Interviewer: The target is a DUF5071 domain-containing protein from Paenibacillus, possibly a single domain of it: MAAGYKLAYSRKVCNLLLTVPKETVPYVAEVLNGGDDIWKEWCLQCYVSQLPEEFRHPLETQIQRIAYNPTKGEELEEVHITARELLKDFS

The starting design is an 86-residue minibinder: SSSDESEDEEEKEYEKKILEPVVKQLAEVIKEMRAEIAERRAEPPGAKNPKERREARMAFNFLVSILDILEKMAEPLKEELKEAED

The two are predicted to dock like this:
């Protein structure tokens, strides 16, 4: 179980970002493209899972990369599993 | 001109209704996280074993990472708000 998304601020931050998805999707894309795999898992579980369809396109390439070509760290944090589940919901 | 003012008014209304509350809430969350980070630095974990100490350090590092991202997000949104007020 990833400890990151149990922090007191995780749900509050996620809900805040989702109120302005057009403005916040680029920063979530930056997280998915970065090196903090715990943060990636949190973004997928909390933010992307609730992201309206019209805002998903900029994230799809990185989510596909994580799902099918994860790094070692992404595998350890099970980010690839979460990405695959999200892609099923996207179709 | 009035059509230019009409477009500016709609953009200002979006900035006031949507972005301004988000920027204010973001600033409040950032302030709260800075206070918690400072509190955790001043009060090292009282963990009894190495596993708990490592978990506390990881949670702290995650908080710092979130704060860094939130501060990066807040700067451009504040800039958009300042331009709308001008």
């Amino acid at each position: 179980m990833a400890a990151g998304y149990k922090l007191a601020y995780s749900r509050k931050v996620c809900n805040l970002l989702l109120t302005v998805p057009k403005e916040t999707v680029p920063y979530v894309a930056e997280v998915l493209n970065g090196g903090d795999d715990i943060w990636k898992e949190w973004c997928l579980q909390c933010y992307v899972s609730q992201l309206p369809e019209e805002f998903r396109h900029p994230l799809e390439t990185q989510i596909q990369r994580i799902a099918y070509n994860p790094t070692k760290g992404e595998e350890l944090e099970e980010v690839h599993i979460t990405a695959r589940e999200l892609l099923k919901d996207f179709s | 001109s009035s059509s230019d003012e009409s477009e500016d008014e709609e953009e200002k209304e979006y900035e006031k209704k949507i972005l301004e509350p988000v920027v204010k809430q973001l600033a409040e969350v950032i302030k709260e996280m800075r206070a918690e980070i400072a509190e955790r630095r001043a009060e090292p974990p009282g963990a009894k074993n190495p596993k708990e100490r490592r978990e506390a350090r990881m949670a702290f590092n995650f908080l710092v990472s979130i704060l860094d991202i939130l501060e990066k997000m807040a700067e451009p949104l504040k800039e958009e708000l300042k331009e709308a007020e001008d």

What does the site look like?

Designer: It is mostly helical. The target offers aromatic side chains in Tyr5, Tyr9, Tyr27, Trp39 and Trp42, aliphatic ones in Val13, Leu16, Leu17, Val20 and Ile38, and charges including Lys12, Lys22, Glu23 and Asp36. The starting binder has no reliable predicted placement on it. Every structure and binding outcome here is computed, not measured.

Interviewer: Each variant is built on the baseline, the best design so far, and compared with it. What happens with p.Leu19Gln and p.Phe62Leu?

Designer: Predicted binding is weaker. The binder trades a hydrophobic side chain for a polar one in its first helix and loses an aromatic ring in its second. Neither design docks reliably, so contacts cannot explain the difference.

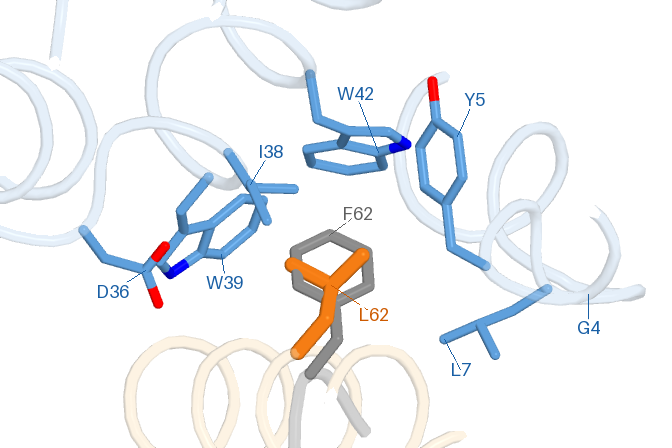
Binder p.Phe62Leu, with the old side chain gray and the new one orange, is shown with target residues including Tyr5, Ile38 and Trp39 in blue. Only one of the repeated predictions is pictured each time, with dashes for its possible hydrogen bonds; a bond that most other predictions lack is treated as absent in the text.

Interviewer: What about p.Gln25Leu with p.Pro76Val?

Designer: Again, predicted binding is weaker. Leucine makes the first helix more hydrophobic and valine replaces a proline in the second, but there is still no dependable interface to interpret. The starting design remains the baseline.

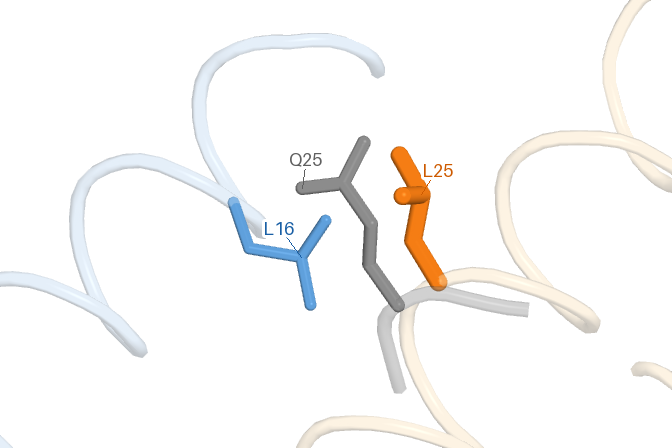
Binder p.Gln25Leu is shown with target Leu16.

Interviewer: And p.Phe62Trp with p.Ile66Phe?

Designer: Predicted binding is much stronger, and both substitutions enter the baseline. The binder now has a defined placement. On its second helix, Trp62 lies against target Tyr5, Lys6 and Tyr9, while Phe66, a turn along, nestles among Tyr9, Val13, Trp39 and Trp42. Larger rings plausibly fill out this aromatic surface and anchor the helix, though their separate contributions are unknown.

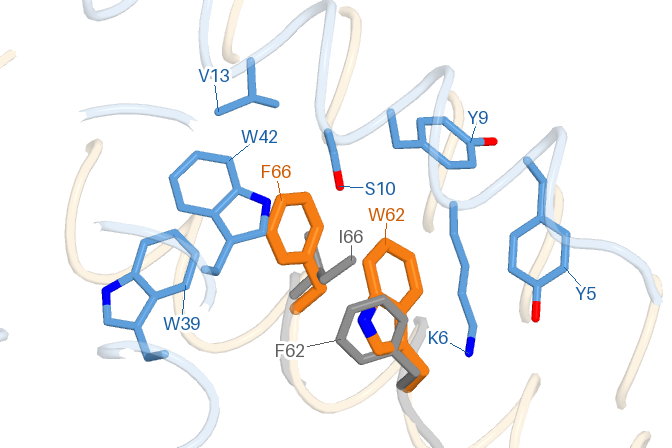
Binder p.Phe62Trp and p.Ile66Phe appear with target Tyr5, Tyr9, Trp39 and Trp42, with the old binder laid onto the new pose.

Interviewer: What does p.Leu63Phe do?

Designer: It makes predicted binding much weaker. Binder Leu63, on the second helix, rests against target Tyr5 and Tyr9, and with phenylalanine the binder's placement becomes uncertain. The rigid ring may be too large for a space that accommodates leucine.

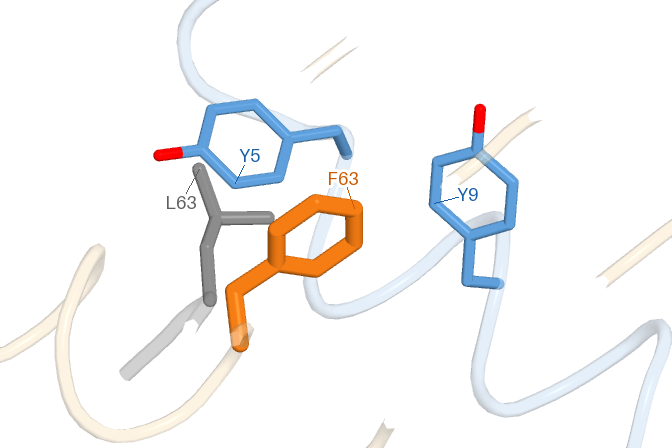
Binder p.Leu63Phe is shown with target Tyr5 and Tyr9.

Interviewer: How does p.Leu26His fare, on the first helix?

Designer: Predicted binding is much weaker. Binder Leu26 makes a hydrophobic contact with target Leu16, whereas the histidine variant has no reliable docking. A polar ring probably suits this patch poorly, since burying it costs hydrogen bonds to water.

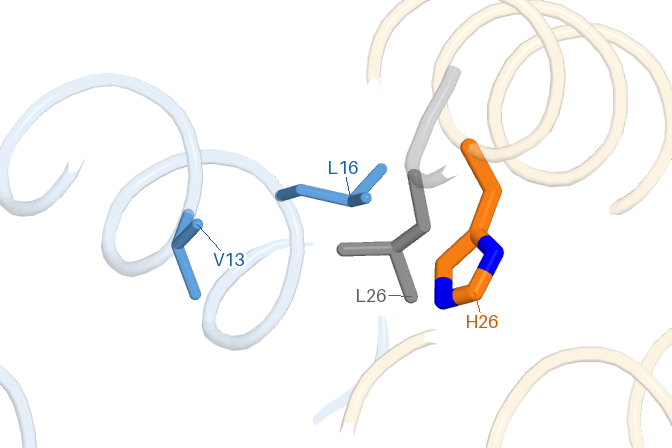
Binder p.Leu26His is shown with target Val13 and Leu16.

Interviewer: Suppose p.Arg40Lys accompanies p.Leu63Phe?

Designer: The pair gives much weaker predicted binding. In the baseline, first-helix Arg40 only grazes target Tyr5, while Leu63 sits against Tyr5 and Tyr9. The variant loses its defined placement. The phenylalanine does that by itself, and exchanging one positive side chain for another does not rescue it.

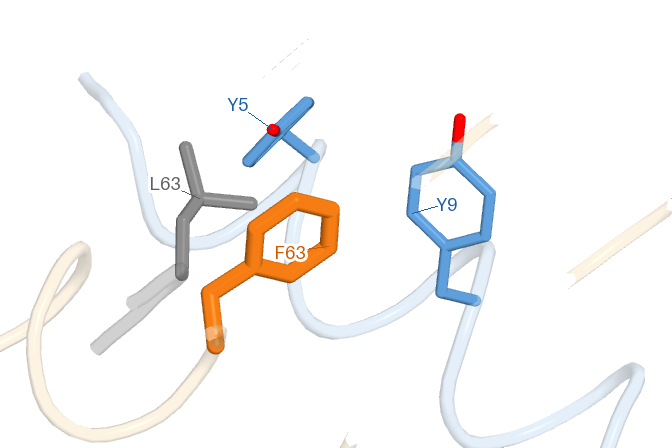
Binder p.Leu63Phe from this pair appears with target Tyr5 and Tyr9.

Interviewer: What comes of p.Ser65Trp and p.Ile69Val?

Designer: Predicted binding is stronger, so both are carried forward. On the second helix, Ser65 has no consistent partner, but Trp65 reaches target Ile38 and Trp39. Binder position 69 touches Trp39 as either isoleucine or valine, and binder Leu26 gains contact with target Val13. The added tryptophan surface is a plausible explanation, but no variant isolates it.

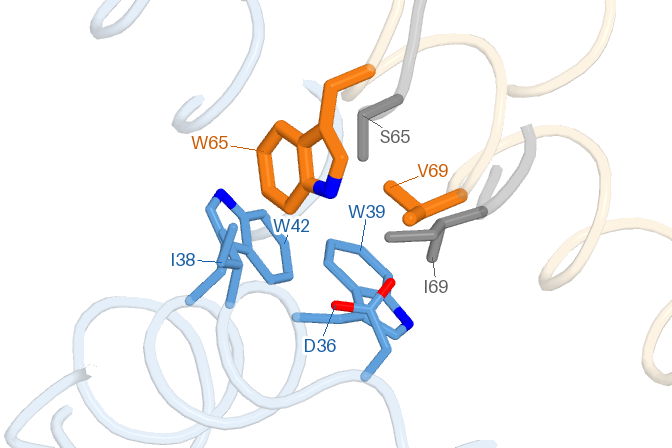
Binder p.Ser65Trp and p.Ile69Val are shown with target Asp36, Ile38, Trp39 and Trp42.

Interviewer: And p.Met73Lys, further along that helix?

Designer: Predicted binding becomes much weaker. Binder Met73 lies against target Leu17 and Trp39, and with lysine there is no trustworthy placement. Both side chains are long and flexible, so the likely problem is putting a charge into hydrophobic surroundings.

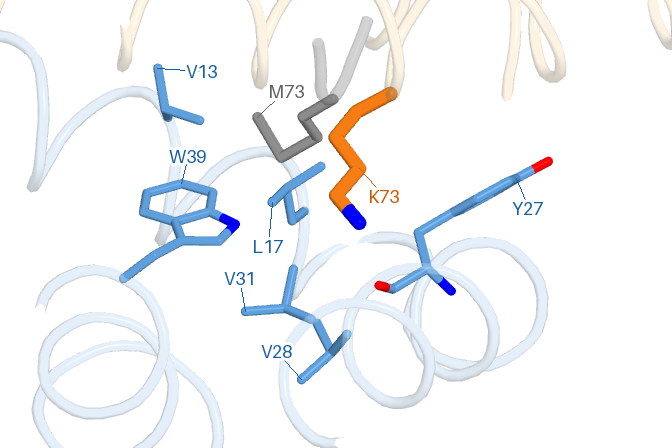
Binder p.Met73Lys appears among target residues including Leu17, Tyr27 and Trp39.

Interviewer: What is the effect of p.Val29Ala?

Designer: Much weaker predicted binding. Val29, on the binder's first helix, contacts target Tyr9 and Lys12, and alanine keeps neither. Along the same helix, Ile18, Val22 and Leu26 lose their respective contacts with target Val20, Leu16 and Val13, although Arg40 settles against target Tyr5. This suggests that valine helps seat the whole helix.

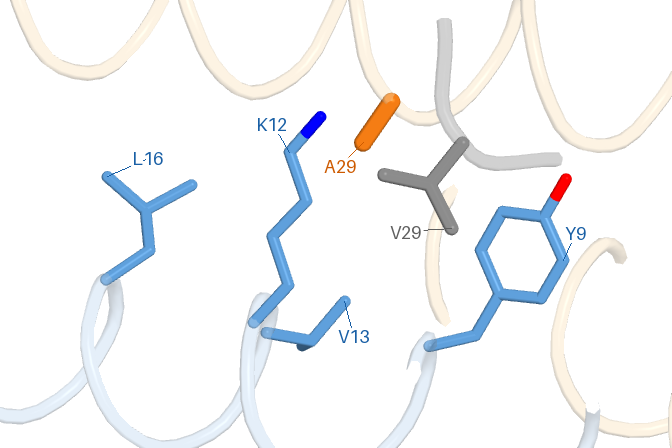
Binder p.Val29Ala is shown with target Tyr9, Lys12, Val13 and Leu16.

Interviewer: How about p.Val69Lys?

Designer: Predicted binding is stronger, and Lys69 joins the baseline. It keeps valine's contact with target Trp39 and adds a salt bridge to Asp36, in a target loop, although binder Pro76 loosens from target Tyr27. Lysine seems to suit this spot because its hydrocarbon stem can lie along a ring while its charged tip finds an opposite charge.

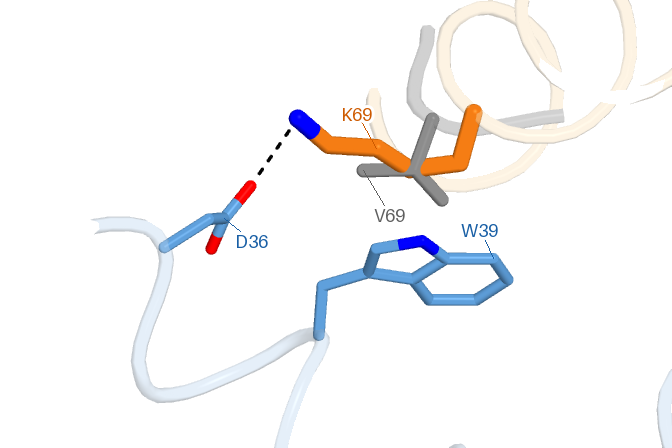
Binder p.Val69Lys is shown with target Asp36 and Trp39.

Interviewer: What about p.Ile18Leu, p.Lys72Val and p.Met73Val together?

Designer: Predicted binding is about the same, and the baseline stays. On the first helix, Leu18 only brushes target Val20, where isoleucine sits snugly. On the second, Val72 makes marginal contact with target Tyr27, where lysine has no regular partner. Met73 touches target Leu17 and Tyr27 in this baseline, and Val73 keeps just Tyr27. These shifts may be minor or may offset one another.

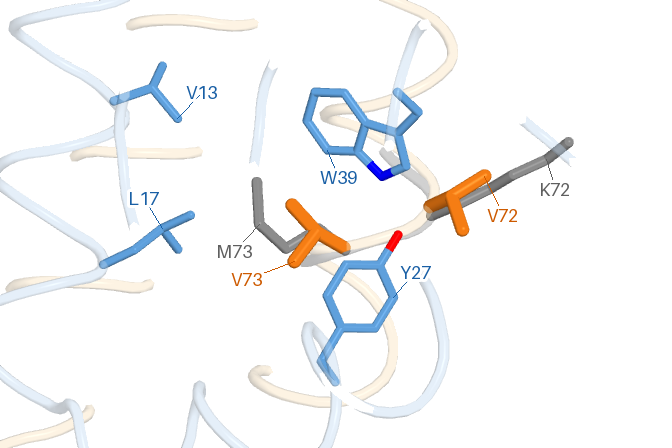
Binder p.Met73Val and p.Lys72Val appear with target Val13, Leu17, Tyr27 and Trp39.

Interviewer: And p.Glu15Arg with p.Arg40Tyr, both on the first helix?

Designer: They leave predicted binding essentially unchanged, and neither is kept. Binder Glu15 sits near the similarly negative target Glu23. Arginine should relieve that repulsion, but it hardly reaches Glu23. Meanwhile, Tyr40 gives up arginine's faint contact with target Tyr5. A charge reversal that looks attractive does not necessarily produce a salt bridge.

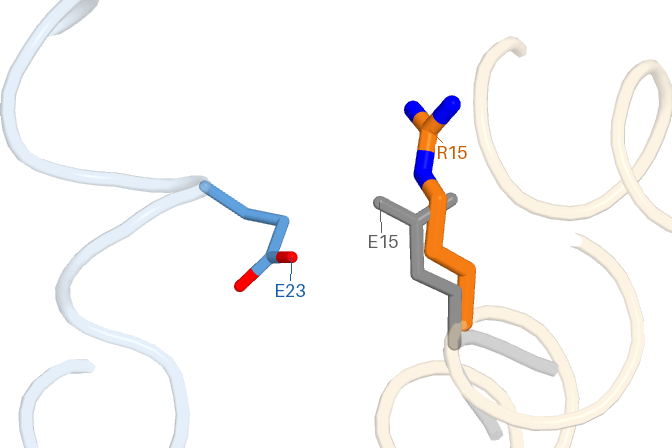
Binder p.Glu15Arg is shown with target Glu23.

Interviewer: How do p.Phe66Trp and p.Pro76Val fare?

Designer: Predicted binding is much weaker. Trp66 retains phenylalanine's contacts with target Val13, Trp39 and Trp42 but loses Tyr9. Val76 rests on target Tyr27, which proline only skims. The first helix is affected too: Tyr14 gains a hydrogen bond to target Glu23, Glu15 is no longer near that charge, and Ile18 loses target Val20. An oversized ring at 66 may shift the binder, though the two substitutions are not separated here.

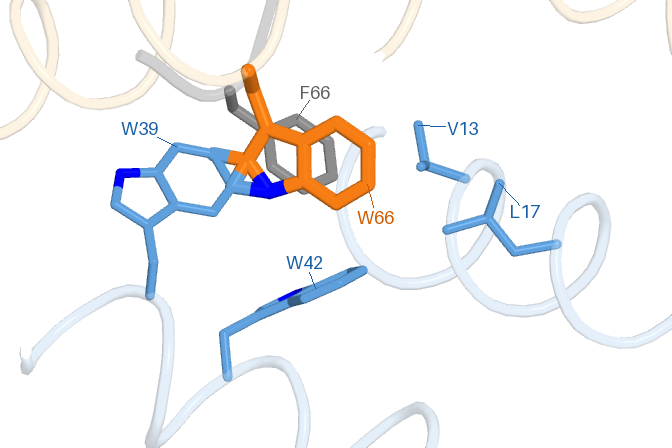
Binder p.Phe66Trp appears with target Val13, Leu17, Trp39 and Trp42, with the old binder laid onto the new pose.

Interviewer: What happens with p.Leu70Trp?

Designer: This variant's predicted binding is much weaker. Leu70, on the second helix, touches target Val13, and tryptophan touches Leu17 as well. The contacts alone do not explain the loss, although crowding is a possibility.

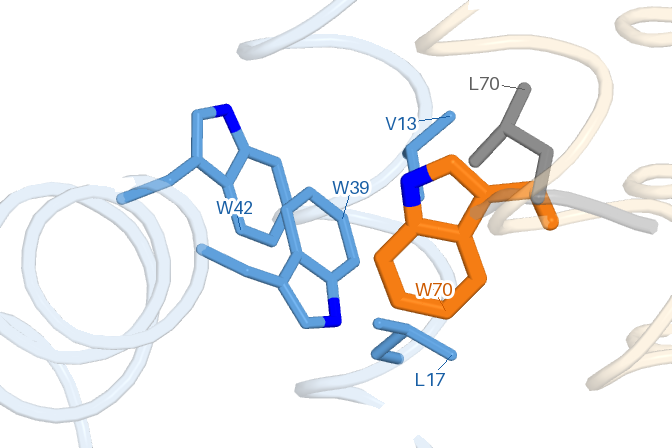
Binder p.Leu70Trp is shown with target Val13, Leu17, Trp39 and Trp42.

Interviewer: And p.Leu19Met with p.Trp62Phe?

Designer: Predicted binding is weaker. Met19 keeps leucine's contacts with target Val20 and Glu23, but Phe62 meets target Gly4 and Leu7 instead of Tyr5, Lys6 and Tyr9. Binder Phe66 gains target Ser10, while binder Leu26 and Leu77 lose Leu16 and Thr24 respectively. The smaller ring may seat the binder differently, though a contribution from methionine cannot be excluded.

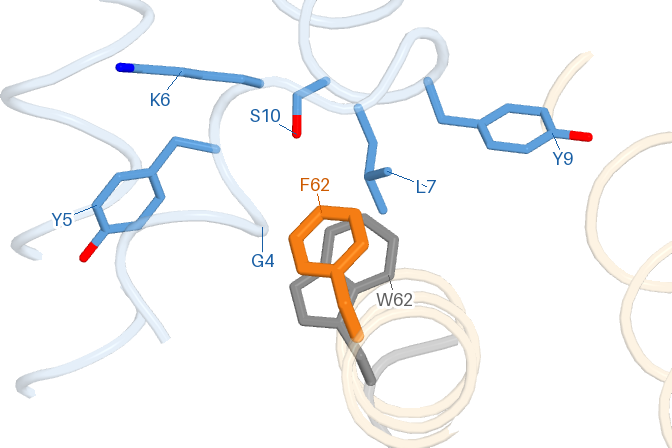
Binder p.Trp62Phe appears with target residues including Gly4, Tyr5, Leu7 and Tyr9.

Interviewer: What do p.Leu70Ser, p.Met73Leu and p.Pro76Val do together?

Designer: They make predicted binding stronger, and all three second-helix substitutions are kept. Ser70 only grazes target Val13, which leucine contacts more fully. Leu73 preserves methionine's contacts with target Leu17 and Tyr27, and Val76 engages Tyr27 more closely than proline does. Elsewhere, binder Phe66 gains target Ser10 and binder Leu77 loses target Thr24.

Less bulk at 70 might let the helix settle, but the credit belongs to the combination. Val76 also occurs in two variants with weaker predicted binding, so it is no guarantee of improvement.

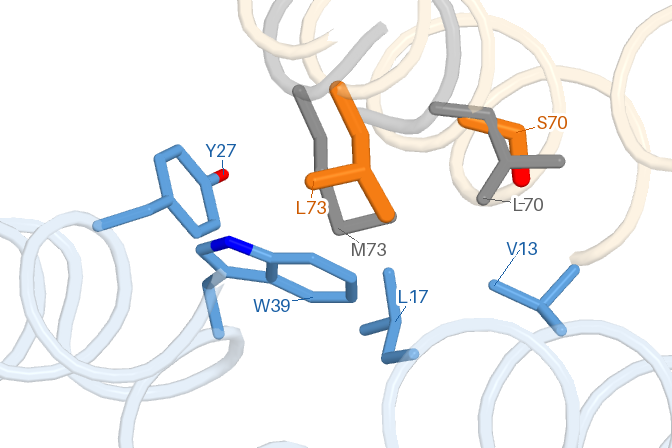
Binder p.Met73Leu and p.Leu70Ser are shown with target Val13, Leu17, Tyr27 and Trp39.

Interviewer: What about p.Asp86Asn?

Designer: Predicted binding stays about level, so the baseline keeps Asp86. The substitution removes a charge from the loop at the binder's end, where neither side chain has a lasting contact with the target.

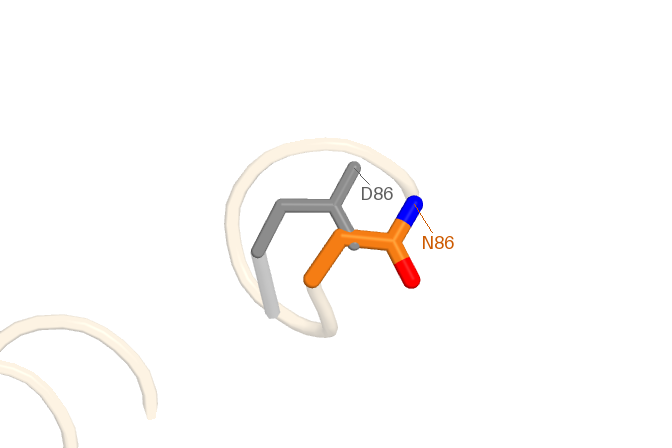
Binder p.Asp86Asn is shown with no target residue close enough to draw.

Interviewer: Which design is best overall?

Designer: The one carrying p.Phe62Trp, p.Ser65Trp, p.Ile66Phe, p.Ile69Lys, p.Leu70Ser, p.Met73Leu and p.Pro76Val relative to the start. Its predicted binding is much stronger than the starting design's, and its interface is modelled with confidence. Its sequence is: SSSDESEDEEEKEYEKKILEPVVKQLAEVIKEMRAEIAERRAEPPGAKNPKERREARMAFNWLVWFLDKSEKLAEVLKEELKEAED

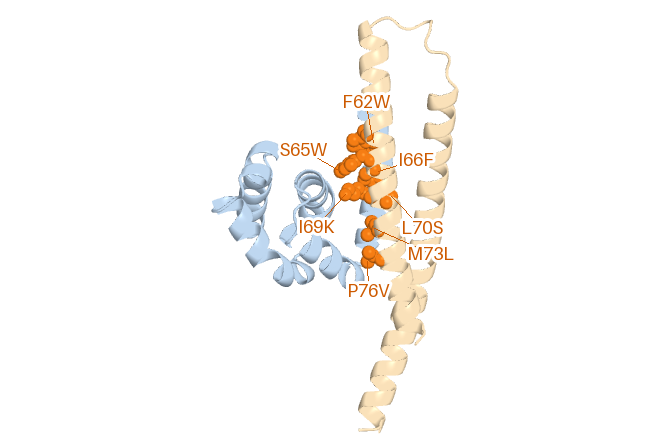
The whole final complex shows the target in pale blue and the binder in pale orange, with side chains that differ from the start as orange spheres.

Interviewer: So what does this target want from a binder?

Designer: The predictions favor an aromatic core on the binder's second helix: Trp62 against target Tyr5, Lys6 and Tyr9, Trp65 against Ile38 and Trp39, and Phe66 among Tyr9, Ser10, Val13, Trp39 and Trp42. Beside it, they favor a long positive side chain at 69 to reach target Asp36, and aliphatic ones at 73 and 76 over the target's Leu17 and Tyr27 patch, combined with a small residue at 70.

The first helix supplies a hydrophobic stripe, with Ile18, Leu19, Val22, Leu26 and Val29 running across target Val20, Leu16, Val13 and Lys12, and Met33 meeting Tyr9. Binder Glu11 and Glu32 form modelled salt bridges to target Lys22 and Lys12, and binder Glu36 hydrogen-bonds to Tyr9, though no variant tests these polar contacts.

The predictions disfavor bulky rings at binder positions 63 and 70, histidine at 26, lysine at 73 and trimming Val29 to alanine. Less certainly, they disfavor enlarging Phe66 or shrinking Trp62. Overall, they favor hydrophobic side chains sized to each patch, with charge placed where it has a partner.